# Nanobody substitutions against a SymE-like toxin domain protein

The target was the toxin SymE-like domain-containing protein from Enterobacterales.

Target sequence: MSLHYAFQHGDLPELTLTGNELAQAGFTAEALFRIGLYRNGLMLTRLDEDTDIAALLNELDGSETEGADWVGDNGELTLAGDWLTQSGLLGQSLSIEVLLGKITIQAERGNMLA

Starting nanobody, numbered sequentially rather than by an antibody scheme: EVQLVESGGGLVQPGGSLTLSCAASGFTVSSYWMAWYRQAPGKKRELVAYITISGYLNYMKSVKGRFTISRDNAKNSVYLQMNSLRAEDTAVYYCAALELGFEPTYWGQGTLVTVSS

A model of the two together, with the target as the first chain:
Amino acid sequence: MSLHYAFQHGDLPELTLTGNELAQAGFTAEALFRIGLYRNGLMLTRLDEDTDIAALLNELDGSETEGADWVGDNGELTLAGDWLTQSGLLGQSLSIEVLLGKITIQAERGNMLA
Amino acid sequence: EVQLVESGGGLVQPGGSLTLSCAASGFTVSSYWMAWYRQAPGKKRELVAYITISGYLNYMKSVKGRFTISRDNAKNSVYLQMNSLRAEDTAVYYCAALELGFEPTYWGQGTLVTVSS
């Protein structure tokens, strides 16, 4: 698997995904995606450039379960914010499934690990 | 020390035009997604337009074709050209630098645009 991930220290927790599978799945530099809580993890869905982003962001304003973000201009995908904390992923070994236009991130084999 | 200073707001008749300017100091505008937001009285602040690091532009649907966001890297500034103004465009307009999750990290103090009907 050419997809790698790392949690990062800081004032806010971050999770960074890197690797060739991002681009192959359509998560290329500056590509937009929607973030949703999914059971014990996150689901990322690539958005088309034709999406009315301002309307979407207006609908998502104040939501604790959904958001939107973009892939960094270096091609790395970094997740941060309250939904990362709420997802149960922090400090866990992750299972990451990559499909065209969709990434699912879940804690590997466990509900709660330390 | 980071600052964003908006200017160019004022009173204008419907159908008129204004150019808003946003001068940045303490950071480089070309290193951020830069955006204009607006807030009308009694309403939530809403995203109007943004420009990405690579120069891609996006607009809320109601302003597309009437507003143009641009960036001048030499002046470390962002602009919003507003044409065919309507009463519904009346708001305080804010310049912002965006971080992950479309979260503004830096804001200006705002400039008032009033379109009298």
């Amino acid at each position: 698997m050419s997809l790698h991930y790392a949690f990062q220290h800081g004032d806010l927790p971050e999770l960074t995904l890197t690797g060739n599978e991002l681009a192959q799945a359509g998560f290329t530099a500056e590509a937009l995606f929607r973030i949703g809580l999914y059971r014990n993890g996150l689901m990322l869905t690539r958005l088309d450039e034709d999406t009315d982003i301002a309307a979407l962001l207006n609908e998502l304003d104040g939501s604790e379960t959904e958001g939107a973000d973009w892939v960094g201009d270096n091609g790395e995908l970094t997740l941060a914010g309250d939904w990362l904390t709420q997802s149960g992923l922090l400090g866990q070994s992750l299972s990451i499934e990559v499909l065209l236009g969709k990434i699912t991130i879940q804690a590997e084999r466990g509900n709660m690990l330390a | 020390e980071v600052q964003l200073v908006e200017s160019g707001g004022g009173l204008v008749q419907p159908g008129g035009s204004l150019t808003l300017s946003c001068a940045a100091s303490g950071f480089t505008v070309s290193s951020y997604w830069m955006a204009w937001y607006r807030q009308a009285p009694g309403k939530k602040r809403e995203l109007v337009a943004y420009i990405t690091i690579s120069g891609y532009l996006n607009y809320m649907k109601s302003v597309k074709g009437r507003f143009t966001i641009s960036r001048d890297n030499a002046k470390n500034s962002v602009y919003l050209q507003m044409n065919s103004l309507r009463a519904e465009d009346t708001a305080v307009y804010y310049c912002a630098a965006l971080e992950l999750g479309f979260e503004p990290t830096y804001w200006g103090q705002g400039t008032l645009v009033t379109v009298s009907s």

Every structure and binding effect described here was predicted by computation, and none was measured.

## Trial 1: Y50R

Y50R, in the binder's CDR2, caused a large predicted loss. The tyrosine had rested against I53 in a target helix, whereas the arginine variant could not be placed reliably. A charged group was probably a poor match for that nonpolar side chain.

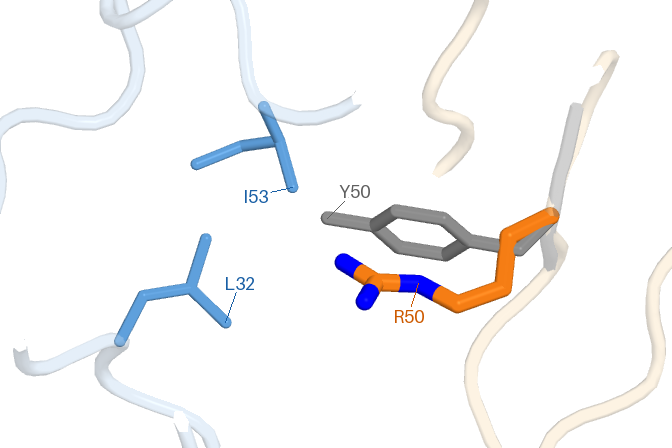
Y50R overlaid on the parent's pose, with the old side chain in gray, the new one in orange, and target L32 and I53 in blue. These views use one predicted model apiece and draw its polar contacts as dashes; some don't hold up in repeat predictions, and the text doesn't count them.

## Trial 2: E103R

Computed binding went down sharply with E103R in CDR3. The glutamate had made no consistent contact with the target, yet reversing its charge left the binding mode uncertain. Direct contacts did not explain the loss.

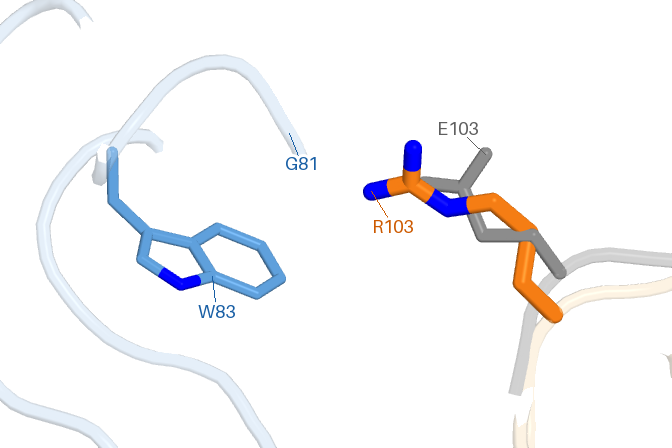
E103R overlaid on the parent's pose, with target G81 and W83.

## Trial 3: W33R

W33R in CDR1 reduced predicted binding. The tryptophan had lain against target E30, L32 and W70, and no dependable pose emerged with arginine. Any attraction to E30 apparently could not make up for the broad indole ring.

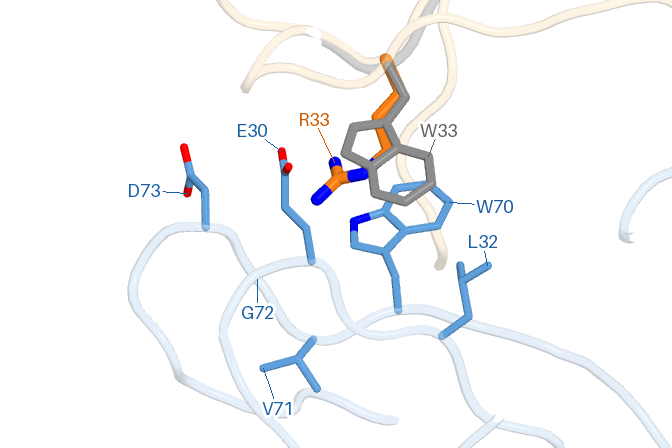
W33R overlaid on the parent's pose, with target residues including E30, L32, W70 and D73.

## Trial 4: T52S

T52S in CDR2 improved predicted binding, and this variant replaced the starting design as the parent. Both threonine and serine hydrogen-bonded to target E30. Nearby, binder Y56 gave up its packing and hydrogen bond with target E49 and settled against E30. Removing the threonine methyl may have let the loop fit more comfortably around that glutamate.

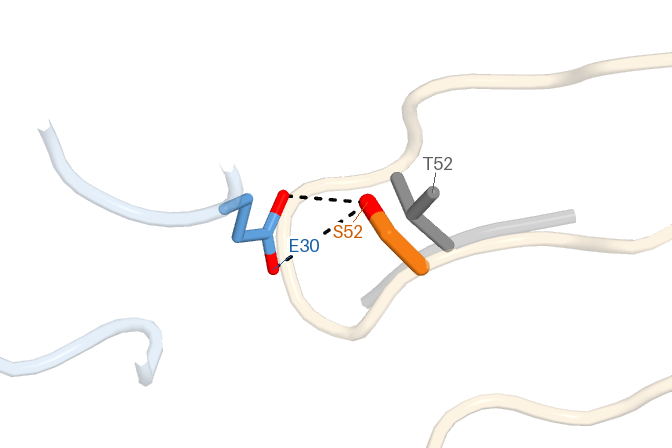
T52S beside target E30.

## Trial 5: I53K

The CDR2 substitution I53K brought a predicted gain and was carried forward. The binder's isoleucine had made a backbone hydrogen bond to target E30 while resting against D73, in a target loop. Lysine kept the backbone bond and formed a salt bridge with D73. The gain likely came from giving that carboxylate a positive partner in place of a hydrocarbon.

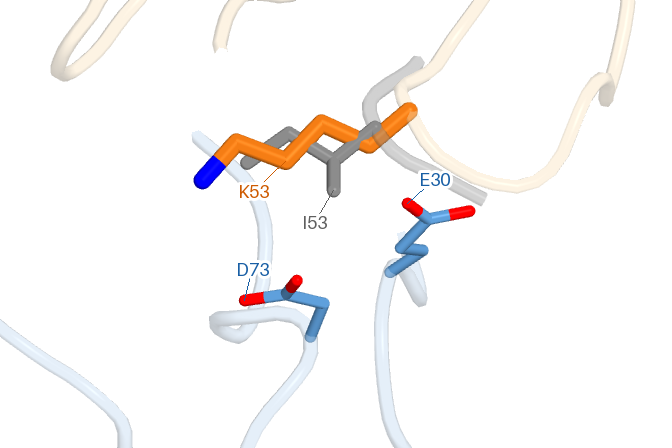
Binder I53K with target E30 and D73.

## Trial 6: S52N

Predicted binding was essentially unchanged by S52N in CDR2, so the parent kept serine. Asparagine leaned on target E30 without the serine's hydrogen bond, but binder W33 gained a bond to that residue. Binder Y56 moved from target E30 back to E49, and binder N58 traded contact with target I53 for a hydrogen bond to the E49 backbone. These exchanges may have roughly cancelled.

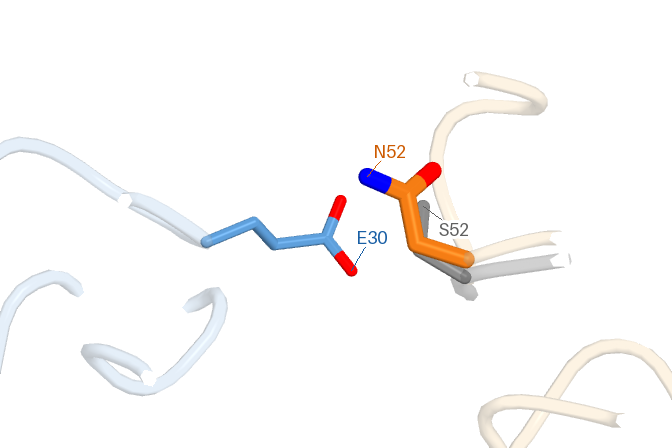
S52N next to target E30.

## Trial 7: Y56F

Y56F in CDR2 had a neutral predicted effect and was not kept. Either ring lay against target E30, suggesting that the tyrosine hydroxyl contributed little in this parent. Binder F102 lost its contact with target L32 at no evident cost.

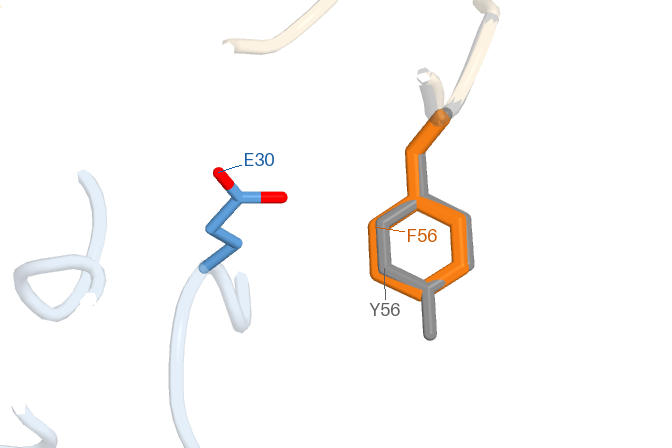
Y56F alongside target E30.

## Trial 8: G101F

A large predicted loss followed G101F in CDR3. The glycine backbone had hydrogen-bonded to D69 in a target strand, whereas phenylalanine only pressed against that residue. Binder L47 also lost contact with target L57, and binder N58 lost its bond to the backbone of target T51. A bulky side chain probably kept the loop from approaching the strand closely.

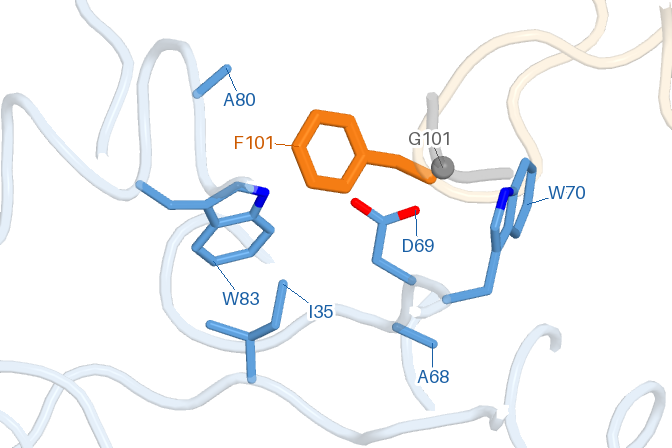
G101F among target residues including A68, D69, W70 and W83.

## Trial 9: F102M

F102M in CDR3 greatly reduced predicted binding. Phenylalanine had contacted target I53 and L57 on the helix, as well as L32, A68, D69 and W70 on the strands. Methionine added a main-chain hydrogen bond with A68 but no longer reached I53 or D69.

The salt bridge from binder K44 to target D61 also disappeared, as did the contacts of binder N58 with target T51 and I53. Hydrophobic character alone seemed insufficient at this largely nonpolar site.

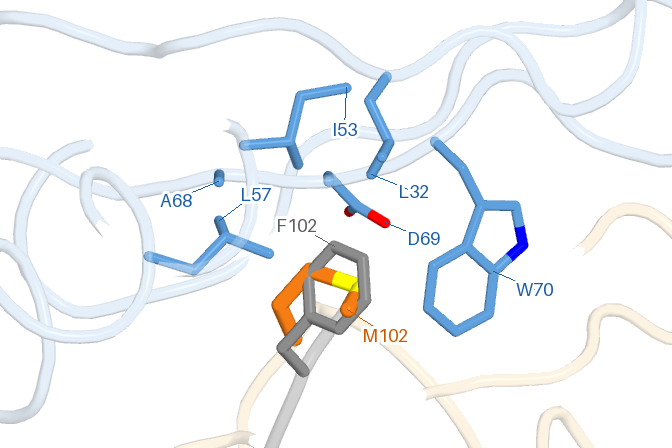
F102M with target L32, I53, L57, A68, D69 and W70.

## Trial 10: Y56K

Computed binding went up with Y56K in CDR2, making T52S+I53K+Y56K the parent. The tyrosine's packing against target E30 gave way to a salt bridge between lysine and E49, in a target loop. A flexible, positive side chain appeared to suit these acidic surroundings better than either aromatic ring.

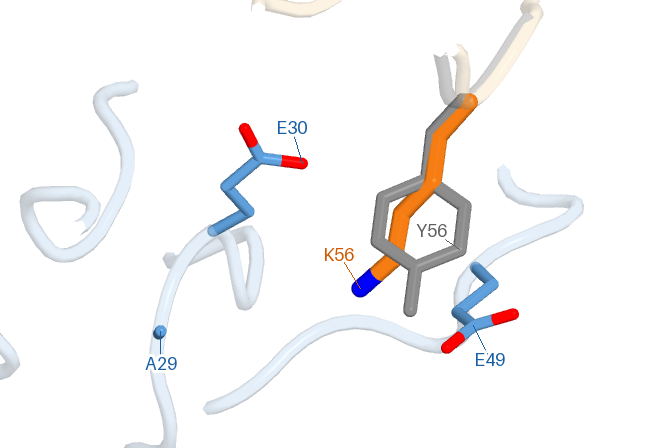
Y56K with target A29, E30 and E49.

## Trial 11: F102H

The predicted effect of F102H in CDR3 was strongly negative. Histidine hydrogen-bonded to the backbone of target A68, but of the phenylalanine's extensive packing it retained only target L57. Binder K44, K53 and N58 also lost interactions, although the backbone of binder L47 gained a bond to target N58. The smaller, more polar ring was probably ill suited to the nonpolar surface between helix and strands.

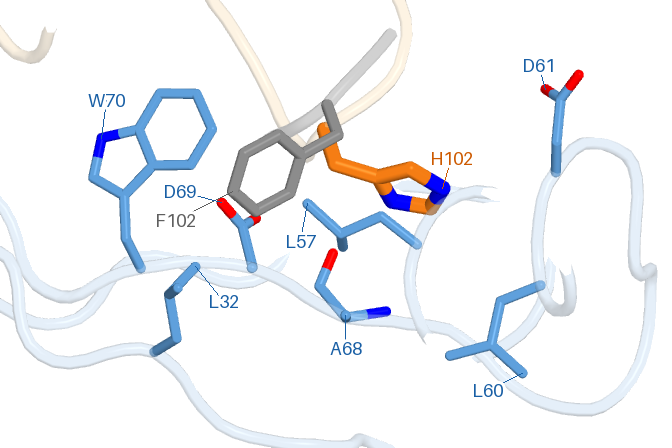
F102H among target residues including L32, L57, D61, A68 and W70.

## Trial 12: W33A

With W33A in CDR1, computed binding went down. Alanine still touched target W70 but could not reach E30 or L32. Binder Y50 shifted from target I53 to W70, and binder N58 gained a bond to the backbone of target I53. This rearrangement apparently did not replace the surface that tryptophan had covered.

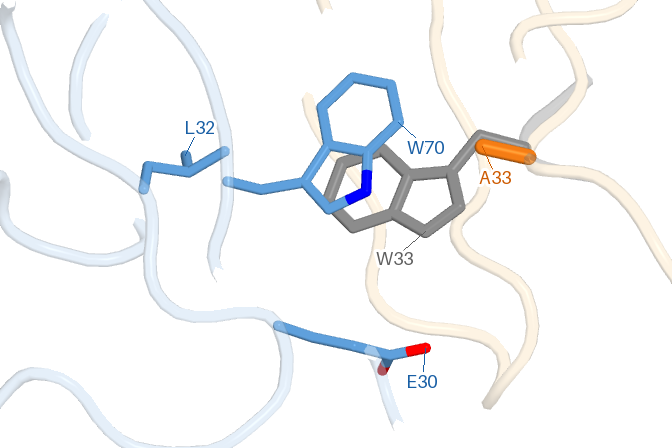
W33A with target E30, L32 and W70.

## Trial 13: Y50N

Y50N in CDR2 produced a large predicted loss. Where tyrosine had packed against target I53, asparagine only grazed I53 and L57, and the nanobody took up a different pose. Together with Y50R, this suggested that the helix was better matched by a large ring than by a polar or charged chain.

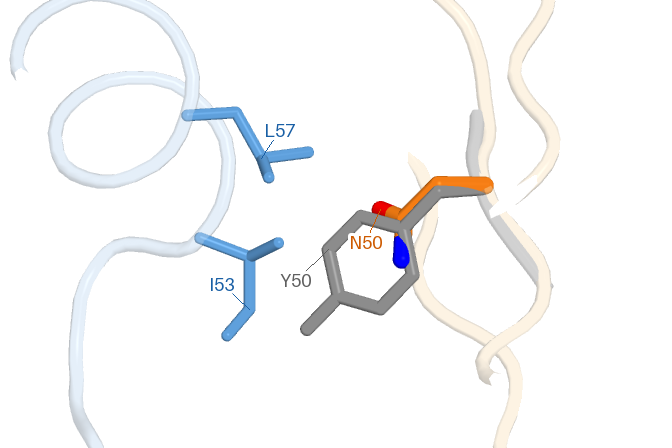
Y50N with target I53 and L57, the parent overlaid on the variant's pose.

## Trial 14: F102L

Predicted binding was much reduced by F102L in CDR3. Leucine held none of the phenylalanine's contacts consistently, and the nanobody shifted. Binder K53 came away from target D73, and binder N58 lost its bond to target T51. With methionine and histidine also faring poorly, the site seemed to need phenylalanine's combination of size, flatness and hydrophobicity.

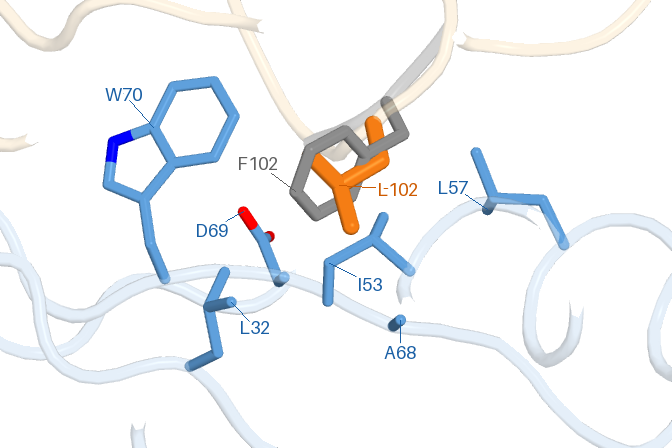
F102L with target L32, I53, L57, A68, D69 and W70.

## Trial 15: Y59R

Y59R in CDR2 had a negative predicted effect. Tyrosine had only brushed target D52, and arginine found no lasting partner. Binder M60 gained contact with target A54, and binder L100 with target D69 and W70. However, binder L47 left target L57, and binder K53 lost its salt bridge to target D73, so the cost may have been indirect.

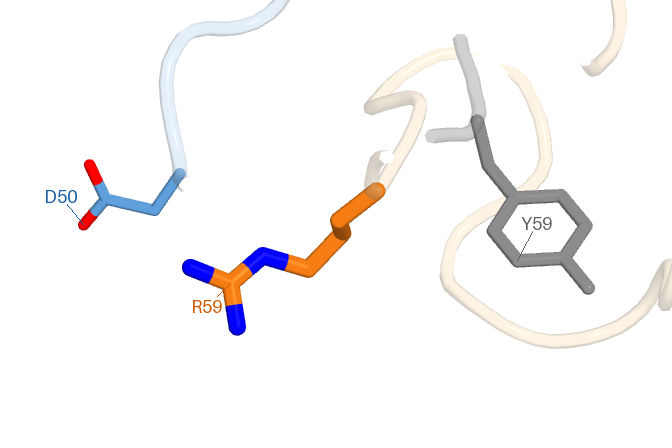
Y59R shown with target D50.

## Trial 16: S54K

S54K in CDR2 left computed binding about level and was not adopted. The backbone hydrogen bond to target E30 survived, while the serine's side-chain bond was replaced by packing against target E30 and D73. Binder K56 also gained contact with E30. Unlike the lysines at 53 and 56, this one formed no salt bridge, which may be why the extra charge brought no gain.

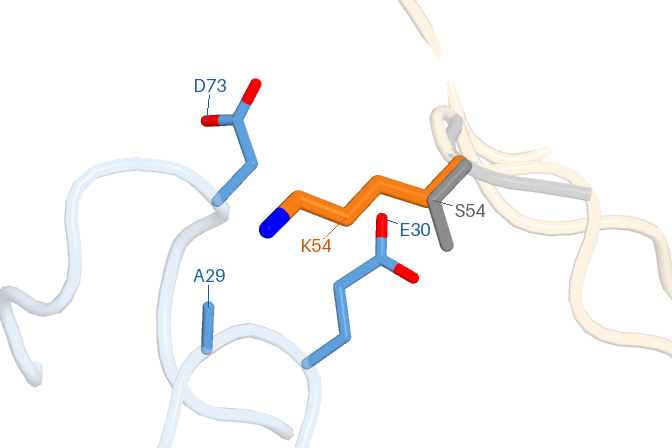
S54K with target A29, E30 and D73.

## Trial 17: L100S

L100S in CDR3 gave no appreciable predicted gain or loss, and the parent retained leucine. That side chain had rested on target T78, whereas serine only skimmed target D69 and W70. Binder F102 also lost contact with D69. The leucine's packing therefore appeared dispensable.

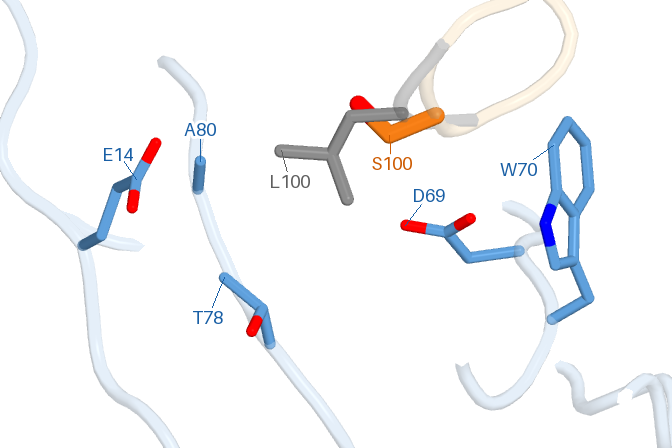
L100S with target E14, D69, W70, T78 and A80.

## Trial 18: W33Y

Computed binding fell steeply with W33Y in CDR1. Tyrosine kept the contact with target W70 but lost E30 and L32, suggesting that a smaller aromatic ring could not span the same patch. The contacts did not explain why it fared worse than alanine or arginine.

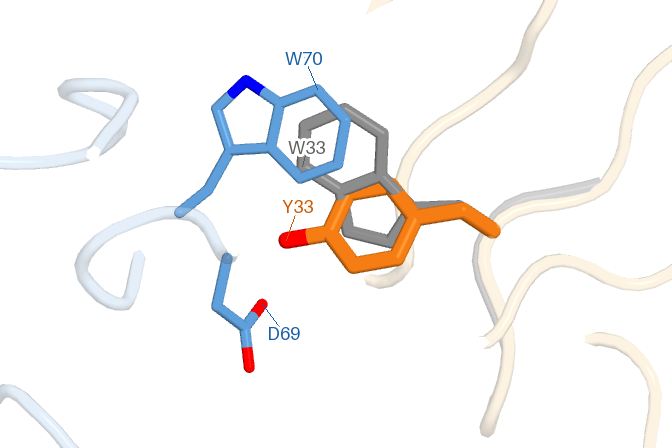
W33Y with target D69 and W70, the parent overlaid on the variant's pose.

## Final design and target preferences

The best design was T52S+I53K+Y56K, which combined the substitutions from trials 4, 5 and 10. Its predicted binding was greatly improved over the starting nanobody, and its interface was modelled with confidence.

Final sequence: EVQLVESGGGLVQPGGSLTLSCAASGFTVSSYWMAWYRQAPGKKRELVAYISKSGKLNYMKSVKGRFTISRDNAKNSVYLQMNSLRAEDTAVYYCAALELGFEPTYWGQGTLVTVSS

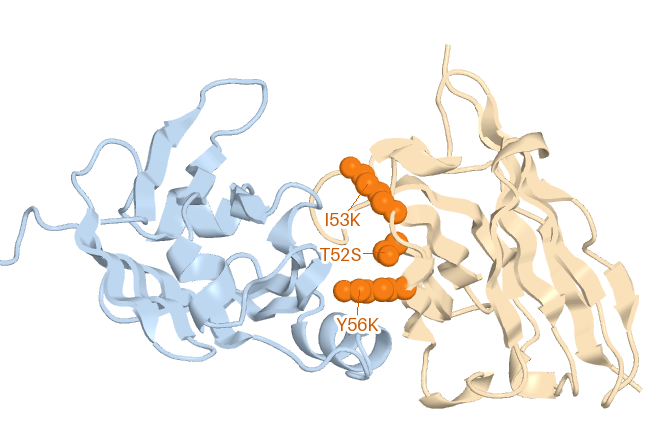
The final complex, with the target in pale blue, the binder in pale orange and the T52S+I53K+Y56K side chains as orange spheres.

The predictions favored an aromatic core on the binder: F102 between the target's helix and strands, W33 across target E30, L32 and W70, and Y50 against target I53. Beside them, binder G101 supplied a backbone hydrogen bond to target D69.

Around that core, they favored a CDR2 matched to the target's acidic residues. Binder S52 and S54 hydrogen-bonded to target E30, although asparagine at 52 and lysine at 54 were tolerated. Lysines at binder positions 53 and 56 paired with target D73 and E49, respectively. Binder position 100 accepted either leucine or serine.

The changes to avoid, by these predictions, were replacing the core aromatics, even conservatively, adding bulk at 101, and placing arginine at 59 or 103. Added positive charge improved predicted binding only where it formed a salt bridge.